# Antibody design against an Hsp20/alpha crystallin family protein

Target, from a Hydrogenedentes bacterium: MTACAPQVATRYLIPRVNVVDEAERVVIEAELPGVAKADLSLEVKDGELTLVGKRANATREGHYIMRERAFADYRRVFALSNAIDPTRIEAEMKDGLLTVTLHKTDRVKPRKINVN

Starting Fv, numbered sequentially along its heavy chain (HC) and light chain (LC): VH: QVQLVQSGGEVKKPGASVKVSCKASGYTLTNNYISWVRQAPGQGLEWMGWINPRGGRTNYEQKFQGRVTMTTDTSTGTAYMELRSLTSDDTAVYYCARNLPYGGLISVGGVFAVWGQGTTVTVSS VL: DIQLTQSPDSLAVSLGERATINCKSSQSFSYYSNYNDFMAWYQQKPGQPPKLLIYWASKRASGVPDRFSGSGSGTDFTLTISSLQAEDVAVYYCQQSLDETATFGGGTKVDIK

Folding the sequences together gives this model.
């Protein structure tokens, strides 16, 4: 039994997503099985929403004879257009499904100027 | 009208570098990603990479990693692609392209709605 | 990495007839992959940059005639020109961008028979 933790490949899994574009918002639904709410990171920087979901590593006695399931974290980047208000982003995690709501900015519409 | 206007064609010797410019007009450069795509004579399209002008984050195709540098100058609204250590295999038309915004999102990898006119780079001894 | 294979490499179609171009993506990604994201089609005429025709597999870009349609899902995608016109002679490329990269197919040359 070695004392060192093995360095596993840093490859990410890309979560499956649905994106719904509505008049006042965009809703992203991302599938993140095996990610606890506490291990989820959402960050907006430089017009990018970066989703990282860290998967808990299960510790088992013995040695794997076969391993078909990848043990890697989830990562996906969504580029936000200037139609999105980056201060109005909401997220909810339930049963391995992340729902992110991206609210759109108010548009400045032409207005009539009244002359008194 | 959104437009991308590229610098003129260049003739280079093997081992040299080339820097192609791509000036954006009709939109603010930092509102979107810029991708670079090249096309050798008689060949298909080859994606080289993109840059996010917000913060300068880049992603280069593995083939070009270490030889390409993509930058932007937000004060002039211009993107640049520099390719070093040129060989004859780098003879191509080089395009810049702007990713499609759709609703509130933009494709990170690229769906390319607007293309520059292309810059021909010829590498010959 | 994702590879896109277009077929045929070239085709000749009589004016007013249907042209069909296929694009097949490799299964190059891990456990949870979305192959439908951002599939696009481009038209390129000689001496010109590519022009976006179709994105999201089936949505026509602005100004694209309705004789152009895209379909497909999973790994198999199709561009159809329902009634070929003289101005449709070009090379057509598919393109996918699943993992922050872009991949083009090899192209399909369409000519008049």

All structures and changes in binding were predicted computationally rather than measured.

## 1. HC N52W

The CDR-H2 substitution HC N52W was predicted to boost binding over the starting design. The asparagine had hydrogen-bonded to target E48 and the D46 backbone. Tryptophan kept the backbone bond and lay against target G47, E48 and A79. The pose shifted, separating HC L105 from target L80 and HC V108 from target A79, but the broad ring probably buried enough surface to compensate. This design became the reference.

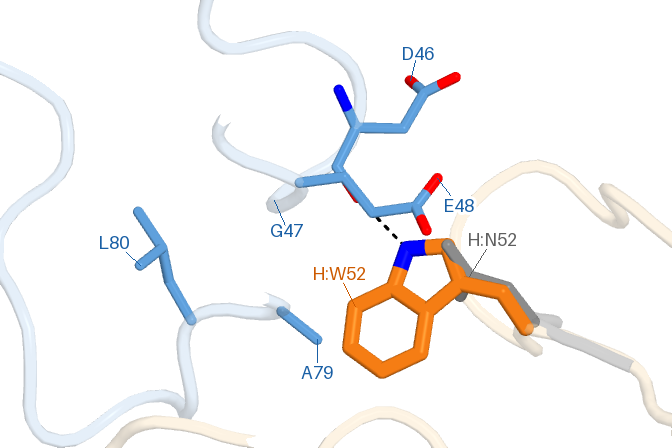
HC N52W (old side chain gray, new orange) is shown with target D46, G47, E48 and A79 (blue). In every panel, a dashed line is a polar contact in that particular model; the text follows the consensus of the predictions, so the two can differ.

## 2. HC N31Y and LC Y32D

Together, HC N31Y and LC Y32D left predicted affinity about the same. In CDR-H1, tyrosine rested against target S81 and N82 but gave up the asparagine's hydrogen bonds to N82. In CDR-L1, where Y32 had only grazed the target, aspartate met target L13 and formed a salt bridge with R69. HC R54 lost contact with target G47. Gains and losses may have cancelled, and neither substitution was kept.

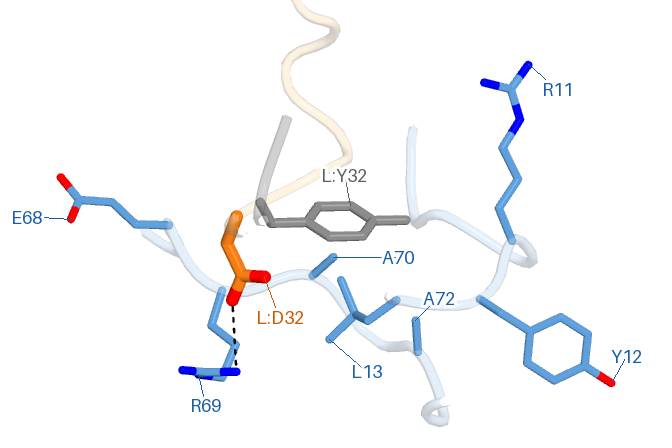
LC Y32D is shown with target R11, Y12, L13 and R69.

## 3. HC I106W and LC N34Y

Combining HC I106W with LC N34Y was expected to reduce affinity. In CDR-H3, tryptophan preserved the isoleucine's packing and backbone hydrogen bond with target A79, and also reached S81. The CDR-L1 tyrosine settled against target R16, which the asparagine had only brushed. These added contacts did not explain the decline, and the reference stood.

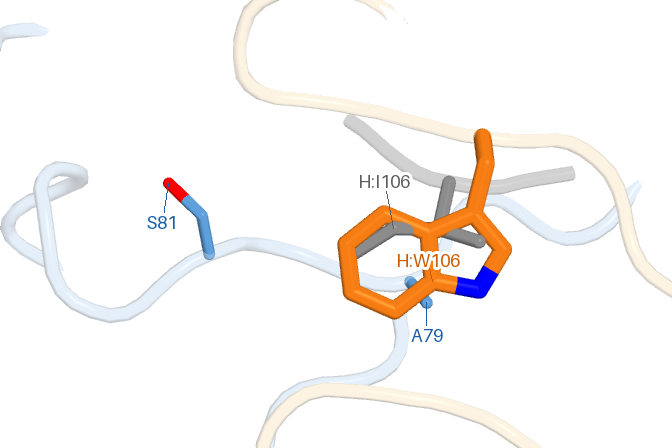
HC I106W is shown with target A79 and S81.

## 4. LC S30D

LC S30D was predicted to have little effect on binding. Neither serine nor aspartate made a lasting target contact from this CDR-L1 position, so the added charge apparently had no partner. It was not adopted.

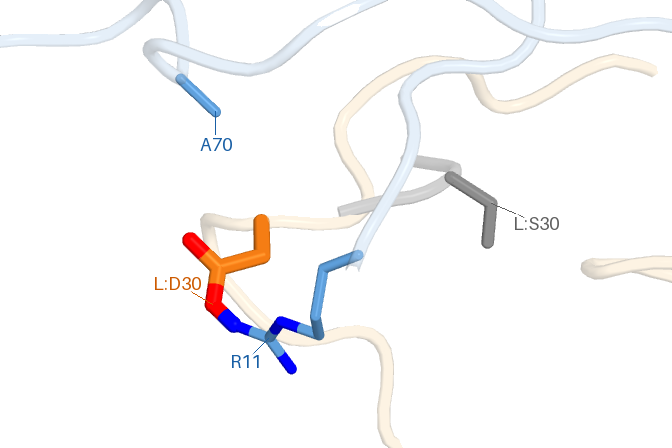
LC S30D is shown with target R11 and A70, with the old binder overlaid on the new pose.

## 5. HC Y102G and LC L98F

The design carrying HC Y102G and LC L98F was predicted to diminish binding. Glycine removed the CDR-H3 tyrosine's contact with target V19, while phenylalanine in CDR-L3 sat against target I14 as leucine had. Lost hydrophobic contact or a looser loop could account for the result, although neither substitution was tested alone. Both were dropped.

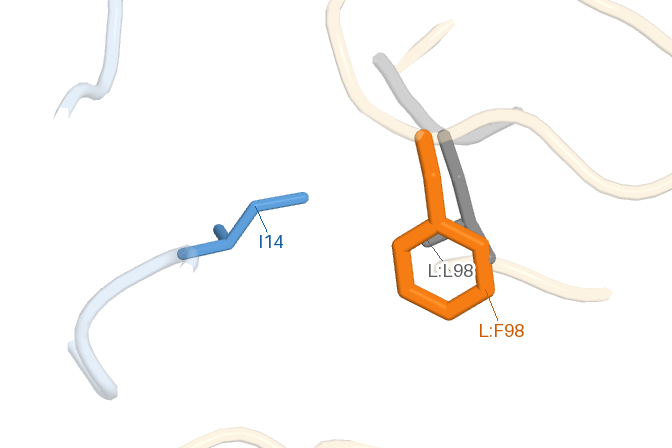
LC L98F is shown with target I14.

## 6. HC R54K

With HC R54K, expected affinity hardly changed. The CDR-H2 arginine had lain along target D46 and G47, whereas lysine touched only D46. Keeping a long, positive side chain beside that acidic residue may have been sufficient. The reference retained arginine.

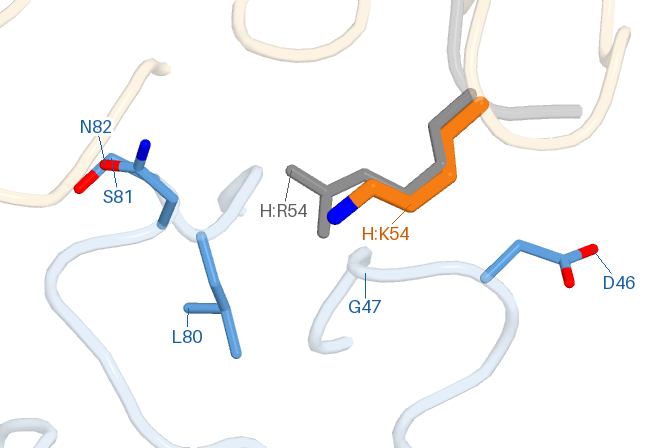
HC R54K is shown with target D46, G47 and N82.

## 7. HC S107M and HC V108P

The adjacent CDR-H3 substitutions HC S107M and HC V108P were expected to enhance affinity. Serine had only skimmed the target strand at R76 to F78, but methionine packed against F78. Proline maintained the valine's contact with target V77. The flexible, nonpolar methionine plausibly suited the aromatic ring, and proline may have stiffened the loop, though their contributions could not be separated. Both entered the reference.

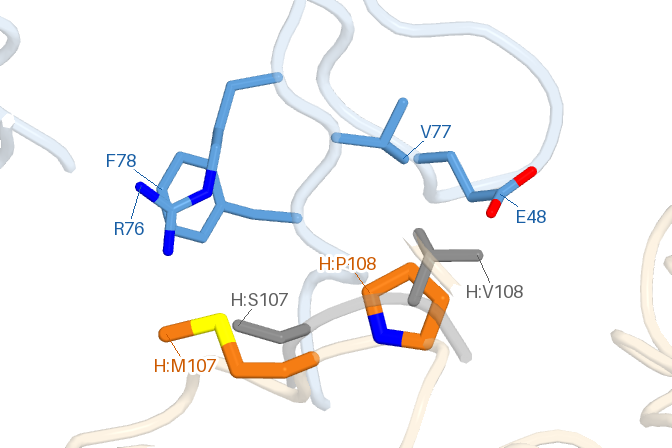
HC S107M and HC V108P are shown with target R76, V77 and F78.

## 8. HC R54K and HC L105D

Pairing HC R54K with HC L105D was predicted to diminish binding sharply. In the reference, the CDR-H3 leucine nestled among target V19, V26, I28, F78 and L102; aspartate made no stable contact. Lysine kept target D46 but lost G47 and a hydrogen bond that arginine now made to N82.

The pose moved, breaking the HC G104 hydrogen bonds to target S81 and the HC Y33 contact with A79. New contacts from HC M107 to target I14 and from LC Y31 to target E68 and A70 did not compensate. Since R54K alone had been tolerated in the previous reference, the likelier cause was a charge replacing leucine at a hydrophobic site. The pair was discarded.

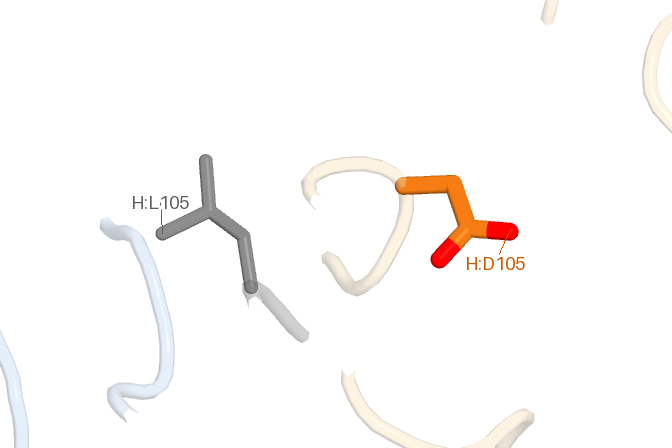
HC L105D is shown with the old binder overlaid on the new pose and no target residue near enough to draw.

## 9. LC S30D and LC M39L

Predicted binding stayed roughly level with LC S30D and LC M39L. Neither CDR-L1 position engaged the target consistently, before or after. Nearby, LC Y35 gained packing and a hydrogen bond with target R76, without evident benefit. The reference was unchanged.

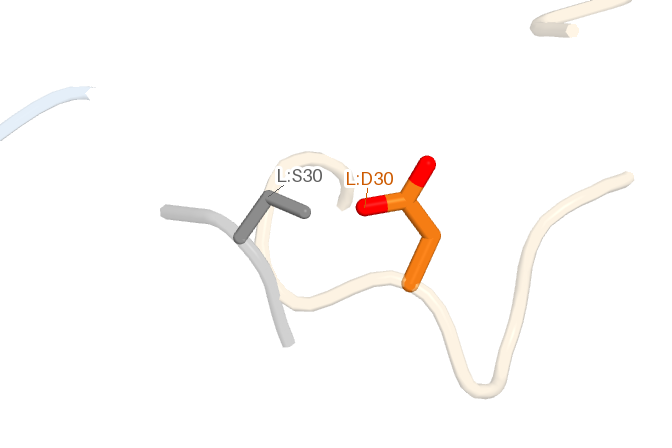
LC S30D is shown with the old binder overlaid on the new pose and no target residue within drawing range.

## 10. LC S30D

On its own in the current reference, LC S30D was expected to leave affinity much as it was. Like serine, aspartate found no persistent partner. The pose shifted and HC R54 lost its hydrogen bond to target N82, suggesting that this bond mattered little. Serine stayed.

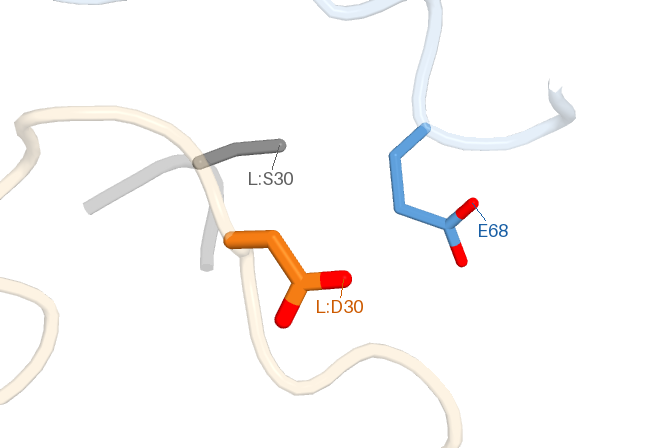
LC S30D is shown with target E68, with the old binder overlaid on the new pose.

## 11. HC L105K and LC N34K

HC L105K together with LC N34K was expected to reduce affinity greatly. HC K105 merely brushed target F78 and A79 instead of filling the leucine's hydrophobic site. LC K34, like the asparagine, only grazed target R16. In the altered pose, LC Y32 reached target I14, but HC I106 stopped packing against target A79 and LC F38 against target R76. Read alongside design 8, this suggested that the site disfavored either charge, though both designs carried a second substitution. Neither lysine was kept.

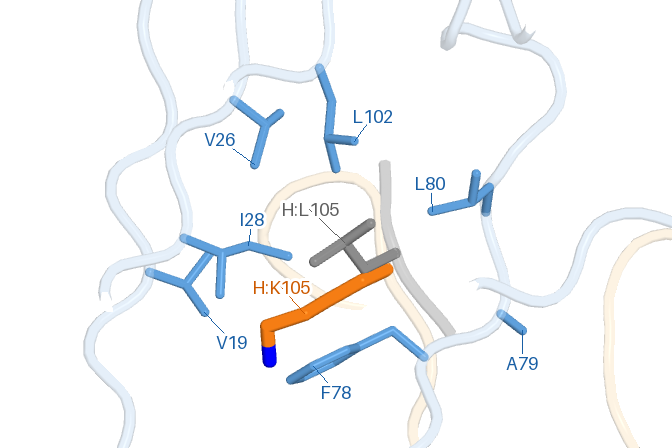
HC L105K is shown with target V19, V26, I28, F78, A79 and L102.

## 12. HC Y33K and LC E100Y

A large drop in binding was predicted for HC Y33K with LC E100Y. The CDR-H1 tyrosine had hydrogen-bonded to target E48 and packed against E48 and A79; lysine made only glancing contact with A79 and no salt bridge to E48. In CDR-L3, tyrosine exchanged the glutamate's salt bridge to target R75 and packing on V77 for a hydrogen bond to the V77 backbone.

HC M107 and P108 also lost their hold on target F78 and V77, while HC R57 no longer sat near the like-charged target R75. Removing two well-matched polar interactions probably outweighed that relief. The reference remained in place.

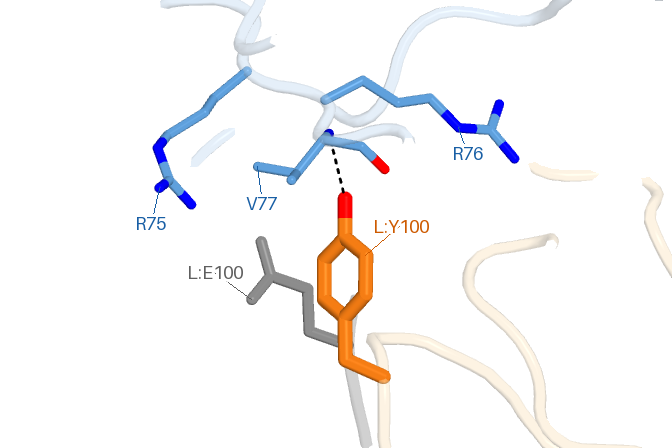
LC E100Y is shown with target R75, R76 and V77.

## 13. LC Y31N

LC Y31N made no appreciable difference to predicted affinity. Neither side chain held a regular target contact, consistent with this CDR-L1 position lying at the margin of the interface. Tyrosine was retained.

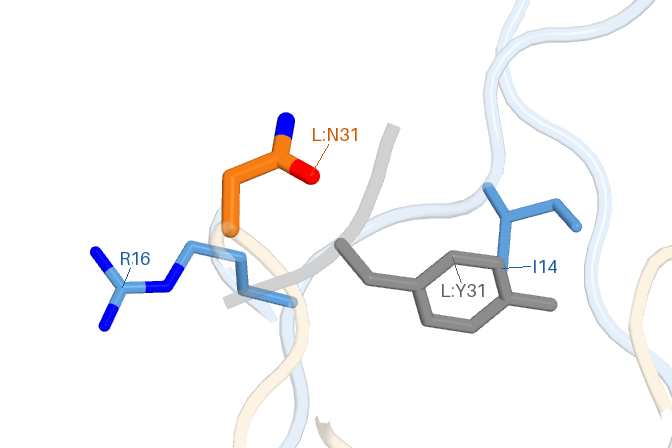
LC Y31N is shown with target I14 and R16.

## 14. HC P101S and LC S30D

HC P101S combined with LC S30D was predicted to boost binding. Neither proline nor serine at this CDR-H3 position contacted the target steadily, and the previously unengaged LC position 30 just reached target A70. HC Y33 lost its packing against target E48, and HC R54 its hydrogen bond to N82, so contacts did not explain the gain. Because S30D alone had been neutral, P101S or the combination was probably responsible, perhaps by letting CDR-H3 relax. This design became the reference.

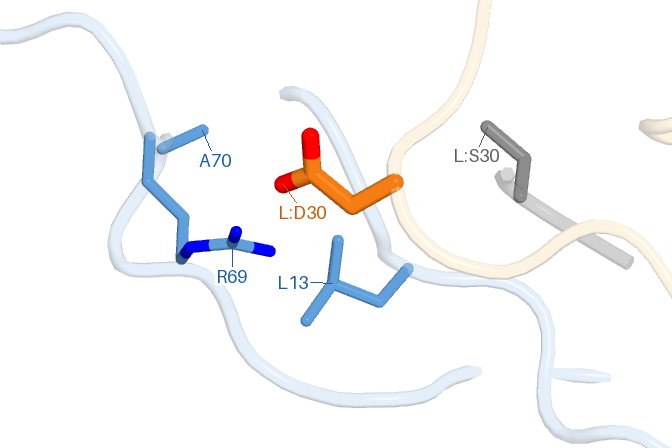
LC S30D is shown with target L13, R69 and A70, with the old binder overlaid on the new pose.

## 15. HC G103M and HC I106F

Introducing HC G103M and HC I106F into CDR-H3 was expected to reduce affinity. Methionine packed against target V19, V20 and D21 but lost the glycine's backbone hydrogen bond to D21. Phenylalanine kept the isoleucine's interactions with target A79 and added contact with S81. As the pose shifted, HC Y33 regained packing on target E48, but HC N31 separated from S81 and N82. The extra bulk may have disturbed the loop's fit, and neither substitution was carried forward.

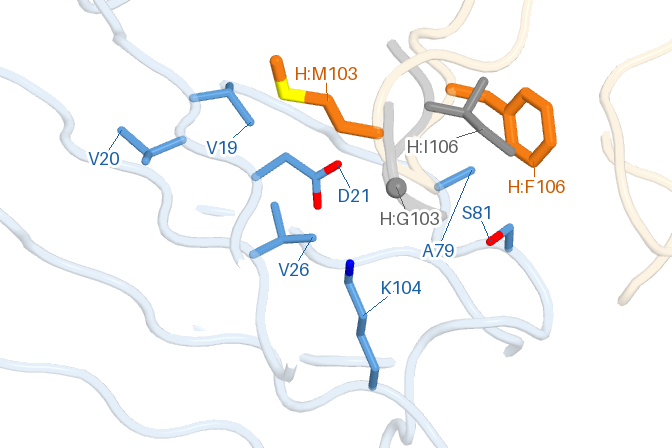
HC G103M and HC I106F are shown with target V19, V20, D21, A79 and S81.

## What the predictions favored

Design 14 was the best overall, carrying HC N52W, P101S, S107M and V108P with LC S30D. Its interface was modelled with confidence, and it was expected to enhance affinity greatly over the starting design.

Final sequence: VH: QVQLVQSGGEVKKPGASVKVSCKASGYTLTNNYISWVRQAPGQGLEWMGWIWPRGGRTNYEQKFQGRVTMTTDTSTGTAYMELRSLTSDDTAVYYCARNLSYGGLIMPGGVFAVWGQGTTVTVSS VL: DIQLTQSPDSLAVSLGERATINCKSSQSFDYYSNYNDFMAWYQQKPGQPPKLLIYWASKRASGVPDRFSGSGSGTDFTLTISSLQAEDVAVYYCQQSLDETATFGGGTKVDIK

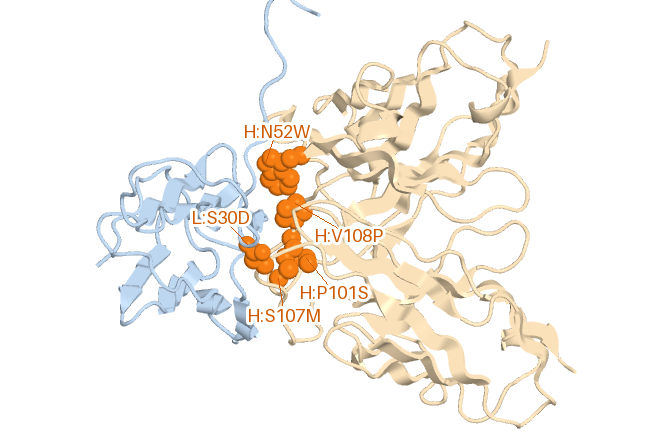
The final complex is shown with the target in pale blue, the binder in pale orange and the changed side chains as orange spheres.

The predictions favored a nonpolar CDR-H3 core, with leucine at HC 105 among target V19, V26, I28 and F78, methionine at HC 107 against F78, and proline at HC 108 against V77. The backbones of HC G103, G104 and I106 secured this loop through hydrogen bonds to target D21, S81 and A79, respectively. Beside it, the preferred design had a broad aromatic at HC 52 covering target G47, E48 and A79, hydrogen-bonding HC Y33 and positive HC R57 facing target E48, and acidic LC E100 paired with target R75.

The tested CDR-L1 positions offered little on their own. Judging from paired substitutions, the predictions argued most strongly against a charge at HC 105 and against replacing HC Y33 and LC E100 together. They also disfavored designs with an aromatic at HC 106, added bulk at HC 103 or glycine at HC 102.